The target is an IPExxxVDY family protein from Flavobacteriaceae.

Target sequence: MLFIDSIPYKLGSTFEAISIDLQLVKHFTENLSLYRSYRSSEIYLFGKMFESVCYLWFHNNTLDIVDYVFHKSHYVFIKDSINEELPLEYNLRQDPNINEVRPYTYFNKTAISLVELKREYFKLQVSSIPSMPLIKTD

Starting minibinder: MTLEELKKKLPAHEEFTKKYGDDKFAAHVLVDYENKKVVVAVFPSDNDELEEKFAEGIKDYLKEMLKDFPEYEIIEEKIDDDWDKVFGN

A model of the two together, with the target as the first chain:
């Protein structure tokens, strides 16, 4: 998936390899922590520049999850652009027979989801672990 | 059930979604197997009452899933960030 290569933070990297310009948000346990990137007010994806807030989730000093928060006005474009890069059978979930709030796929050892947030925001989540968000799936 | 079976089942949580049916709330279940802690990271919604009900439901579901693993602690953490301020709204 080409858009994964556009993300400046590589899944599987250690905290020490990318810790510059990170602000601690929370230590959940000795092994689980969340940081916000000072440098990611913008990201280039799918041939466009977006304002975004980037969060990095570390598990055992290893980057497992990257979140990019966007304004909801970009939701359809980002979802459609991701699906253009995915094999059809791995497209973000679009089952019209179930009530979905959170498109999700796990492809090539990478979990990708779109998560609605409060008010006018959503996030793109990219993860090396299949930590599926709680959604209705049947 | 075995620990390996638990590890496969936690990401799916299909039975929880059938029970609640409300898909506008966001939570992540993060597991620290070394320290035996299950973290429910809850993202805020615009409805505090439903948010509390959703968080309690997730914890109740996890208690049932972890009934054979009493050494595991379930921790709820609220992730609150002012995106309006960050985005300049």
């Amino acid at each position: 998936m080409l858009f994964i290569d556009s993300i400046p933070y590589k899944l599987g990297s250690t905290f020490e390899a990318i810790s510059i310009d990170l602000q601690l948000v929370k230590h959940f346990t000795e092994n689980l922590s969340l940081y916000r990137s000072y440098r990611s007010s913008e990201i280039y994806l799918f041939g466009k520049m977006f304002e975004s807030v980037c969060y990095l989730w570390f598990h055992n000093n290893t980057l497992d999850i990257v979140d990019y928060v966007f304004h909801k006005s970009h939701y359809v474009f980002i979802k459609d652009s991701i699906n253009e890069e995915l094999p059809l059978e791995y497209n973000l979930r679009q089952d019209p027979n179930i009530n979905e709030v959170r498109p999700y796929t796990y492809f090539n050892k990478t979990a990708i989801s779109l998560v609605e947030l409060k008010r006018e925001y959503f996030k793109l989540q990219v993860s090396s672990i299949p930590s599926m968000p709680l959604i209705k799936t049947d | 059930m075995t620990l390996e079976e638990l590890k496969k089942k936690l990401p799916a949580h299909e039975e929880f979604t059938k029970k609640y049916g409300d898909d506008k709330f966001a939570a992540h279940v993060l597991v620290d197997y070394e320290n035996k802690k299950v973290v429910v990271a809850v993202f805020p919604s615009d409805n505090d009452e439903l948010e509390e009900k959703f968080a309690e439901g997730i914890k109740d579901y996890l208690k049932e899933m972890l009934k054979d693993f009493p050494e595991y602690e379930i921790i709820e953490e609220k992730i609150d960030d002012d995106w309006d301020k960050v985005f300049g709204n």

All structures and binding outcomes here were computed, and none was measured in an experiment.

The first mutant put E34P into the starting design, which served as the template, and its predicted affinity was lower. Glu34, in a binder loop, had hydrogen-bonded to the target's Asn31. Proline has no polar side chain to offer and hardly reached that residue. The lost bond or a stiffer loop may have been responsible.

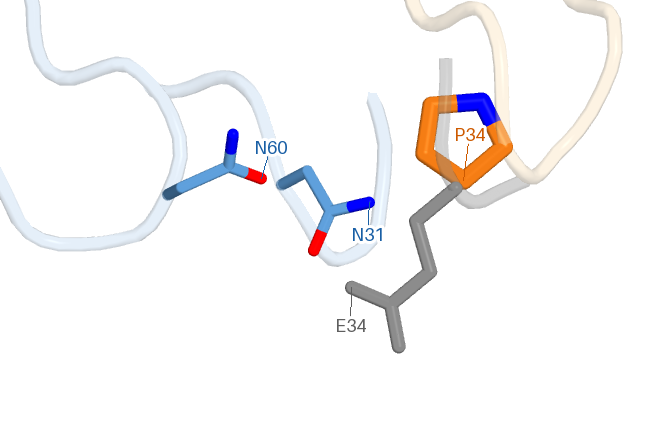
E34P near the target's Asn31 and Asn60, with the old side chain in gray, the new one in orange and target residues in blue. Only one of the repeated predictions is pictured each time, with dashes for its possible hydrogen bonds; the discussion ignores those that don't recur across predictions.

A26S, in the binder's second strand, was expected to enhance affinity greatly. Alanine had only grazed the target's Val115 and Glu116, whereas serine's hydroxyl allowed a hydrogen bond to its Lys123. The binder also shifted, and its His28 traded bonds to the target's Lys123 and Gln125 for one to Asp67. The gain probably reflected both the small polar side chain and this resettling. The mutant became the template.

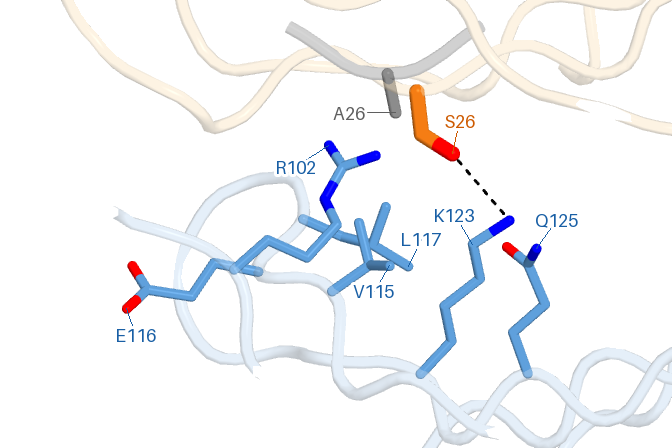
A26S with the target's Val115, Glu116 and Lys123.

With L30H, further along that strand, predicted affinity fell sharply. Leucine had packed against the target's Leu32 and Trp57. Histidine kept Leu32 but exchanged Trp57 for His59, and the binder's His28 lost its hold on the target's Ile65 and Asp67. A flat, polar ring seemed a poor substitute for leucine on this hydrophobic patch.

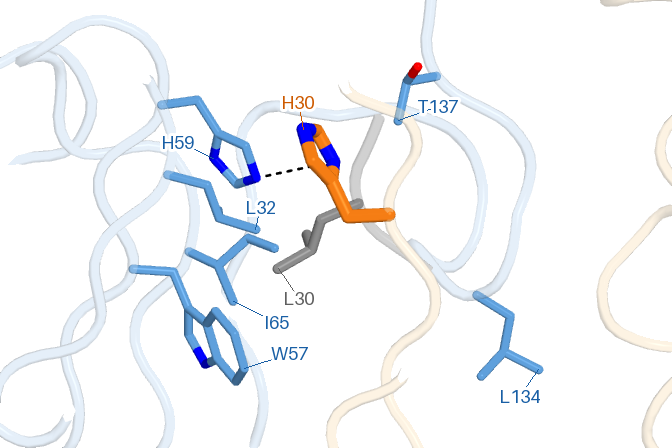
L30H among the target's Leu32, Trp57 and His59.

The next mutant paired E14D with A41R, and its predicted affinity was much lower. In the first strand, Glu14 had rested on the target's Ser131 and Met132, while the shorter aspartate bonded to the Met132 backbone. In the third strand, arginine kept alanine's contact with the target's Trp57 and added Leu34. The pose moved, and the binder's Ser26 and His28 lost hydrogen bonds. A long, charged side chain among hydrophobic residues was a plausible cause, though neither edit was tested alone.

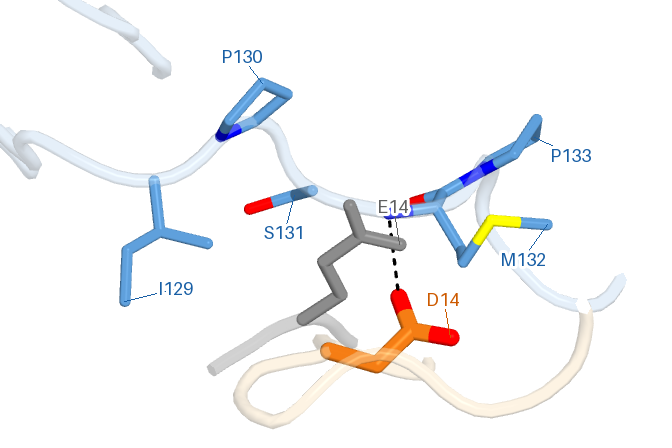
E14D beside the target's Ser131, Met132 and Pro133.

F25W was expected to reduce affinity. The backbone of Phe25, in the second strand, had hydrogen-bonded to the target's Arg102, but with tryptophan there was only a glancing contact. The binder shifted, and its His28 came away from the target's Ile65 and Asp67. Since the lost bond had come from the backbone, the side chain probably mattered indirectly, through how the strand sat.

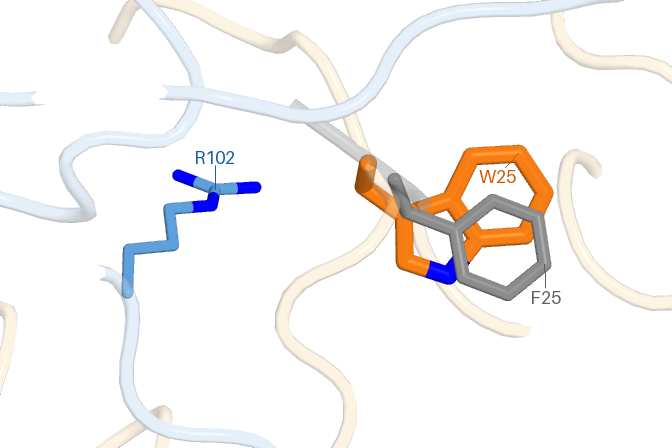
F25W next to the target's Arg102.

Combining E77V and I79E gave a far lower predicted affinity. Glu77, in the fourth strand, had formed a salt bridge with the target's Lys26 and packed on Phe28, while Ile79, in the following loop, had lain against its Tyr55 and Trp57. No reliable pose emerged for the mutant, so its contacts were unknown. Removing a charge partner and placing an acid beside aromatic rings could each have hurt.

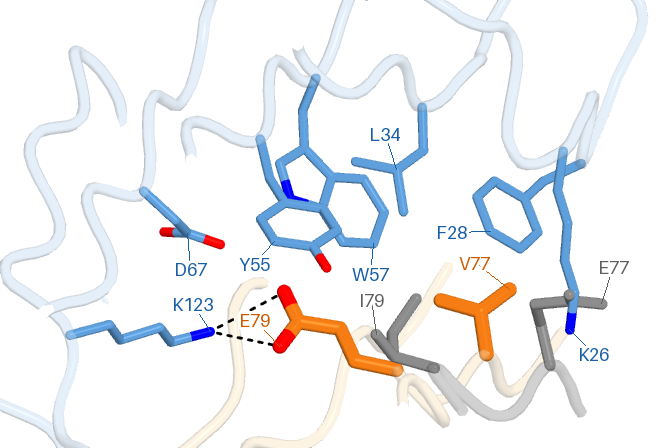
E77V and I79E with the target's Lys26, Phe28, Tyr55 and Trp57.

Predicted affinity also dropped with the loop edit D46N. Like aspartate, asparagine packed on the target's Lys118 and hydrogen-bonded to the backbone of Arg119, so the contacts did not explain the result. One possibility was that these two basic residues favored a negative charge nearby.

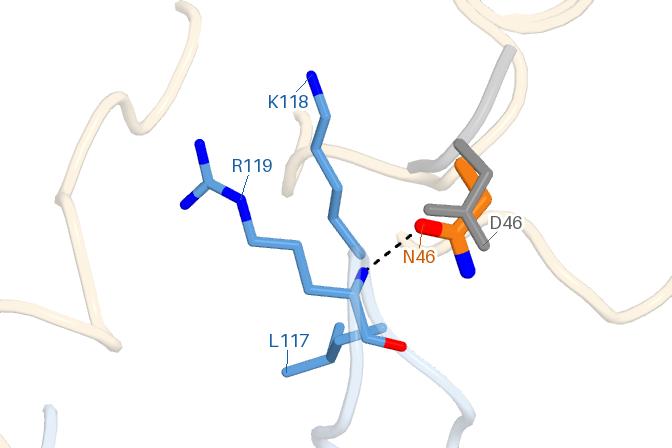
D46N by the target's Lys118 and Arg119.

Together, T17F and D81E were expected to reduce affinity. Thr17, in the first strand, had no lasting target contact, and phenylalanine reached the target's Pro133. At loop position 81, glutamate preserved aspartate's salt bridge to the target's Arg36 and hydrogen bond to Tyr55, but no longer packed on Arg36. As the pose shifted, the target's Glu116 lost its salt bridge with the binder's Lys24 and came close to the binder's Asp23. That repulsion may have outweighed the new packing, but it could not be assigned to either edit.

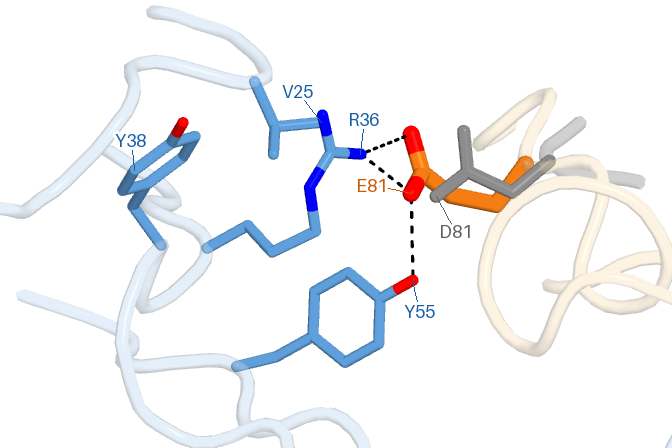
D81E with the target's Arg36, Tyr38 and Tyr55.

F25D lowered predicted affinity steeply. The backbone bond to the target's Arg102 disappeared, and aspartate merely brushed its Val115, Glu116 and Leu117. The binder moved, breaking the bond between its Ser26 and the target's Lys123. Both a larger ring and a small acid had now disturbed the pose, suggesting that phenylalanine helped seat this strand. Charge near the target's Glu116 may have added to the cost.

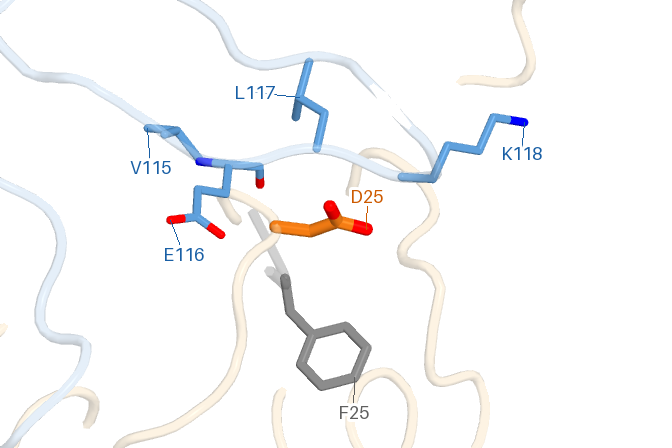
F25D near the target's Val115, Glu116 and Leu117.

E15L, in the first strand, gave a higher predicted affinity. Glutamate had made no persistent contact, whereas leucine packed against the target's Arg102, Val115 and Lys123. Arginine and lysine have long hydrocarbon stems, which together with valine probably made a good seat for leucine. In the shifted pose, the binder's Phe25 and Ser26 gave up their hydrogen bonds, but its Lys19 gained a salt bridge to the target's Glu116 and its His28 bonded to Lys123 again. This mutant, carrying A26S and E15L, took over as the template.

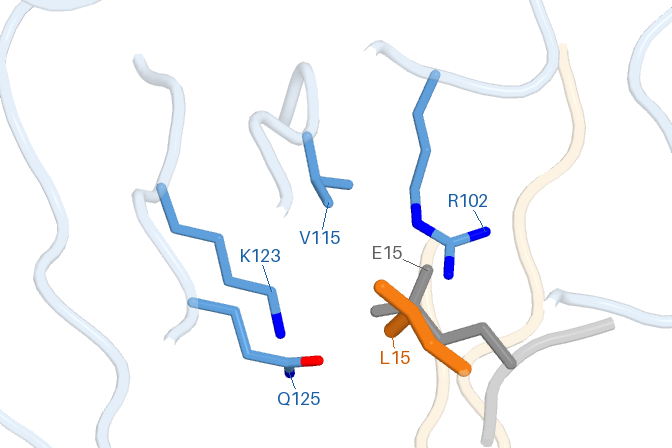
E15L against the target's Arg102, Val115 and Lys123.

V31S left predicted affinity about the same. Val31, in the second strand, had hydrogen-bonded to the target's His59 through its backbone, and serine only skimmed Leu32 and His59. That bond was apparently dispensable, or was offset by new packing elsewhere, such as the binder's Pro44 on the target's Lys118. The template was kept.

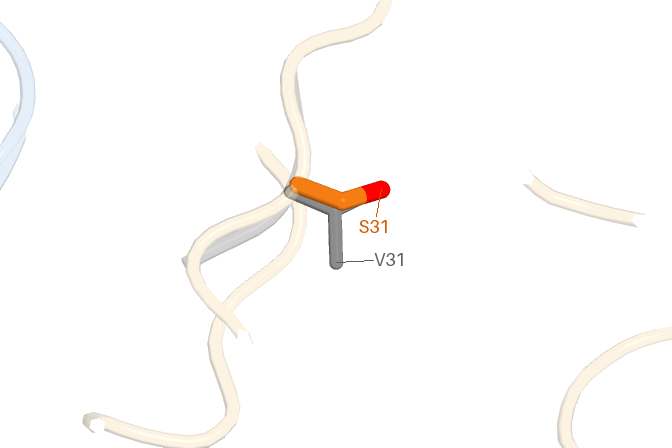
V31S, with no target residue close enough to be drawn.

The mutant with L30A and A41N had a lower predicted affinity. Leu30 had touched the target's Phe28, Leu32 and Trp57, and alanine reached only Leu32. Asparagine at binder position 41 kept alanine's contacts with Phe28 and Trp57, but put a polar amide against those rings. Either change could have weakened the hydrophobic packing, and their effects were not separated.

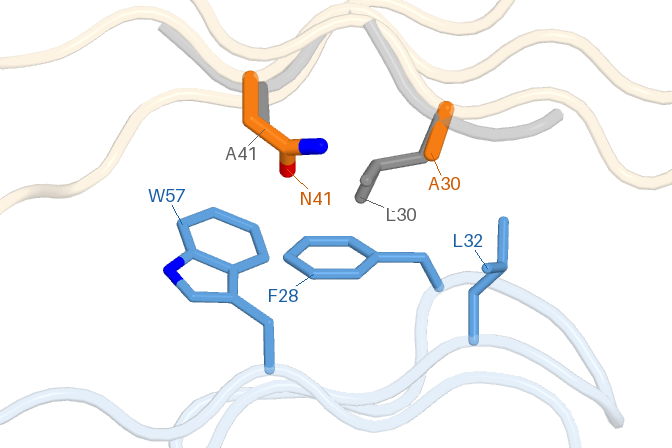
L30A and A41N with the target's Phe28, Leu32 and Trp57.

K9R made no real difference to predicted affinity. Neither lysine nor arginine at this position in the binder's first helix held a steady contact with the target. The edit conserved the charge and presumably had little to act on, and it was not carried forward.

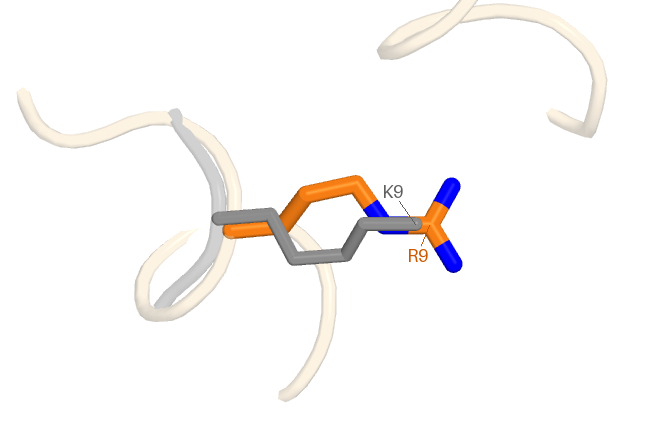
K9R, with no target residue near enough to appear.

Pairing E14I with L30V was expected to reduce affinity. Isoleucine packed on the target's Met132, which Glu14 had scarcely touched in this template. Valine retained the target's Leu32 and Trp57 but fell short of Phe28, and the binder's His28 and Val31 lost hydrogen bonds to the target's Asp67 and His59. Every replacement of Leu30 so far had accompanied a drop, hinting that leucine's size and shape suited the site, although only histidine had been tried alone.

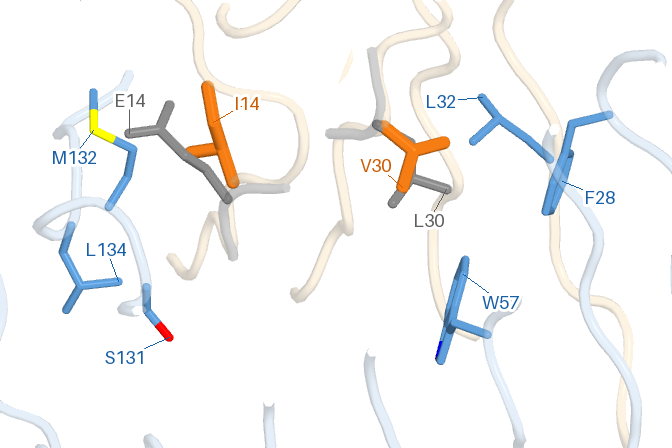
E14I and L30V with the target's Met132, Phe28, Leu32 and Trp57.

With N89L, at the binder's C terminus, predicted affinity was essentially unchanged. Asparagine had hydrogen-bonded to the target's Tyr121, and leucine packed against it instead. Tyrosine offers both a hydroxyl and a ring, so one interaction may simply have stood in for the other. The template kept its asparagine.

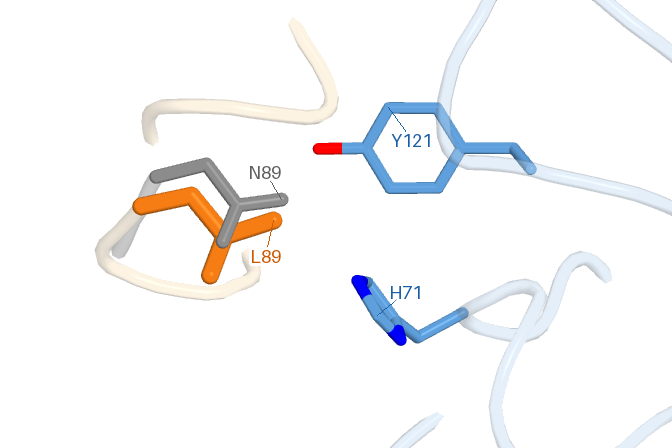
N89L beside the target's His71 and Tyr121.

K18R and F87K together also left predicted affinity roughly level. In the first strand, arginine reproduced lysine's packing on the target's Thr137 and its salt bridge with Asp138. In the last helix, Phe87 had covered the target's Glu51, Ser52, Val53, Val69, Phe70 and Tyr121, while lysine kept only Glu51 and made a backbone hydrogen bond to His74. The binder's Trp83 and Val86 picked up some of the vacated surface, which may explain why losing the ring cost so little. Neither edit was retained.

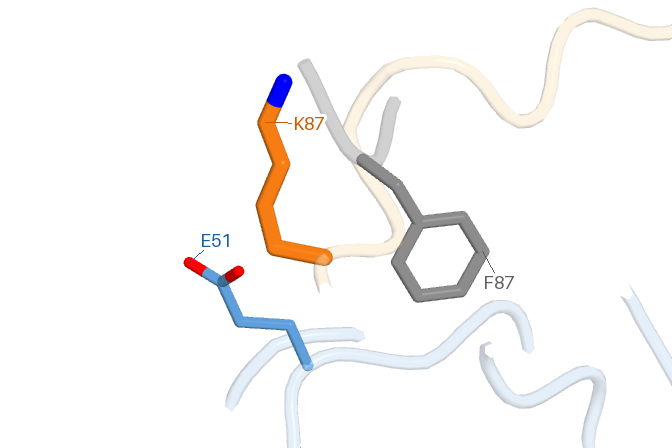
F87K by the target's Glu51, with the old binder laid onto the new pose.

H13F combined with H28N was expected to enhance affinity. His13, in the first strand, had packed on the target's Ile65 and Ile129 and made a backbone bond to Ser131. Phenylalanine lost that bond but spread across Ile65, Gln125, Ser127, Ile129 and Ser131. In the second strand, asparagine preserved His28's packing on the target's Trp57 and its hydrogen bonds to Asp67, Lys123 and Gln125, and the binder's Ser26 regained its bond to Lys123. Broader packing and a more compact polar group could both have helped, and neither was isolated. Both edits were kept.

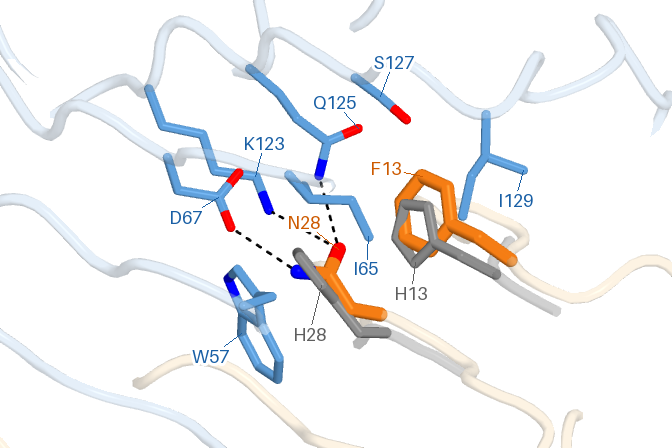
H13F and H28N with the target's Trp57, Ile65, Asp67, Lys123, Gln125 and Ile129.

That mutant was the best design overall. It carried H13F, E15L, A26S and H28N, with a confidently modelled interface and a predicted affinity far above that of the starting design.

Final sequence: MTLEELKKKLPAFELFTKKYGDDKFSANVLVDYENKKVVVAVFPSDNDELEEKFAEGIKDYLKEMLKDFPEYEIIEEKIDDDWDKVFGN

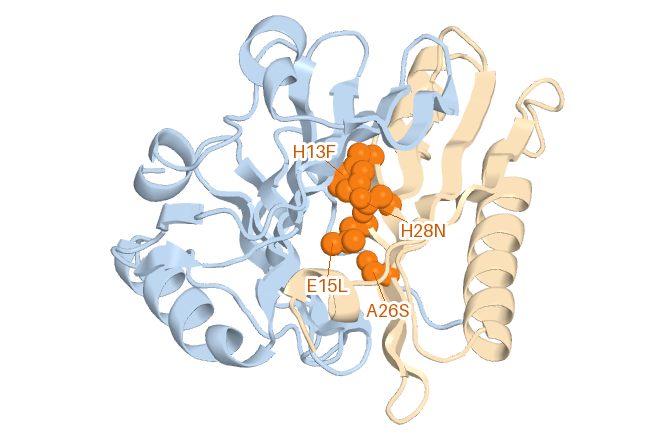
The final complex, with the target in pale blue, the binder in pale orange and side chains that differ from the start as orange spheres.

Against this target, the predictions favor hydrophobic side chains on the binder's first strand: leucine at 15 on the target's Arg102 and Val115, and probably phenylalanine at 13 on its Ile65 and Ile129. On the second strand they favor compact polar groups, with serine at 26 and asparagine at 28 serving the target's cluster of Asp67, Lys123 and Gln125. Around the target's Leu32 and Trp57, the preferred binder residues are Leu30 and, on evidence from paired edits only, Ala41 and Ile79.

The modelled interface also places the binder's Asp46, Glu77 and Asp81 opposite the target's Lys118, Lys26 and Arg36, and rests the binder's Trp83, which was never varied, on the target's Tyr55, Val69 and Tyr121. Binder positions 9, 31 and 89, and 18 and 87 as a pair, tolerated the edits tried. The predictions argue against replacing the binder's Phe25, putting proline at 34, neutralizing Asp46, shrinking Leu30, or bringing polar and charged side chains onto the hydrophobic patch around the target's Trp57.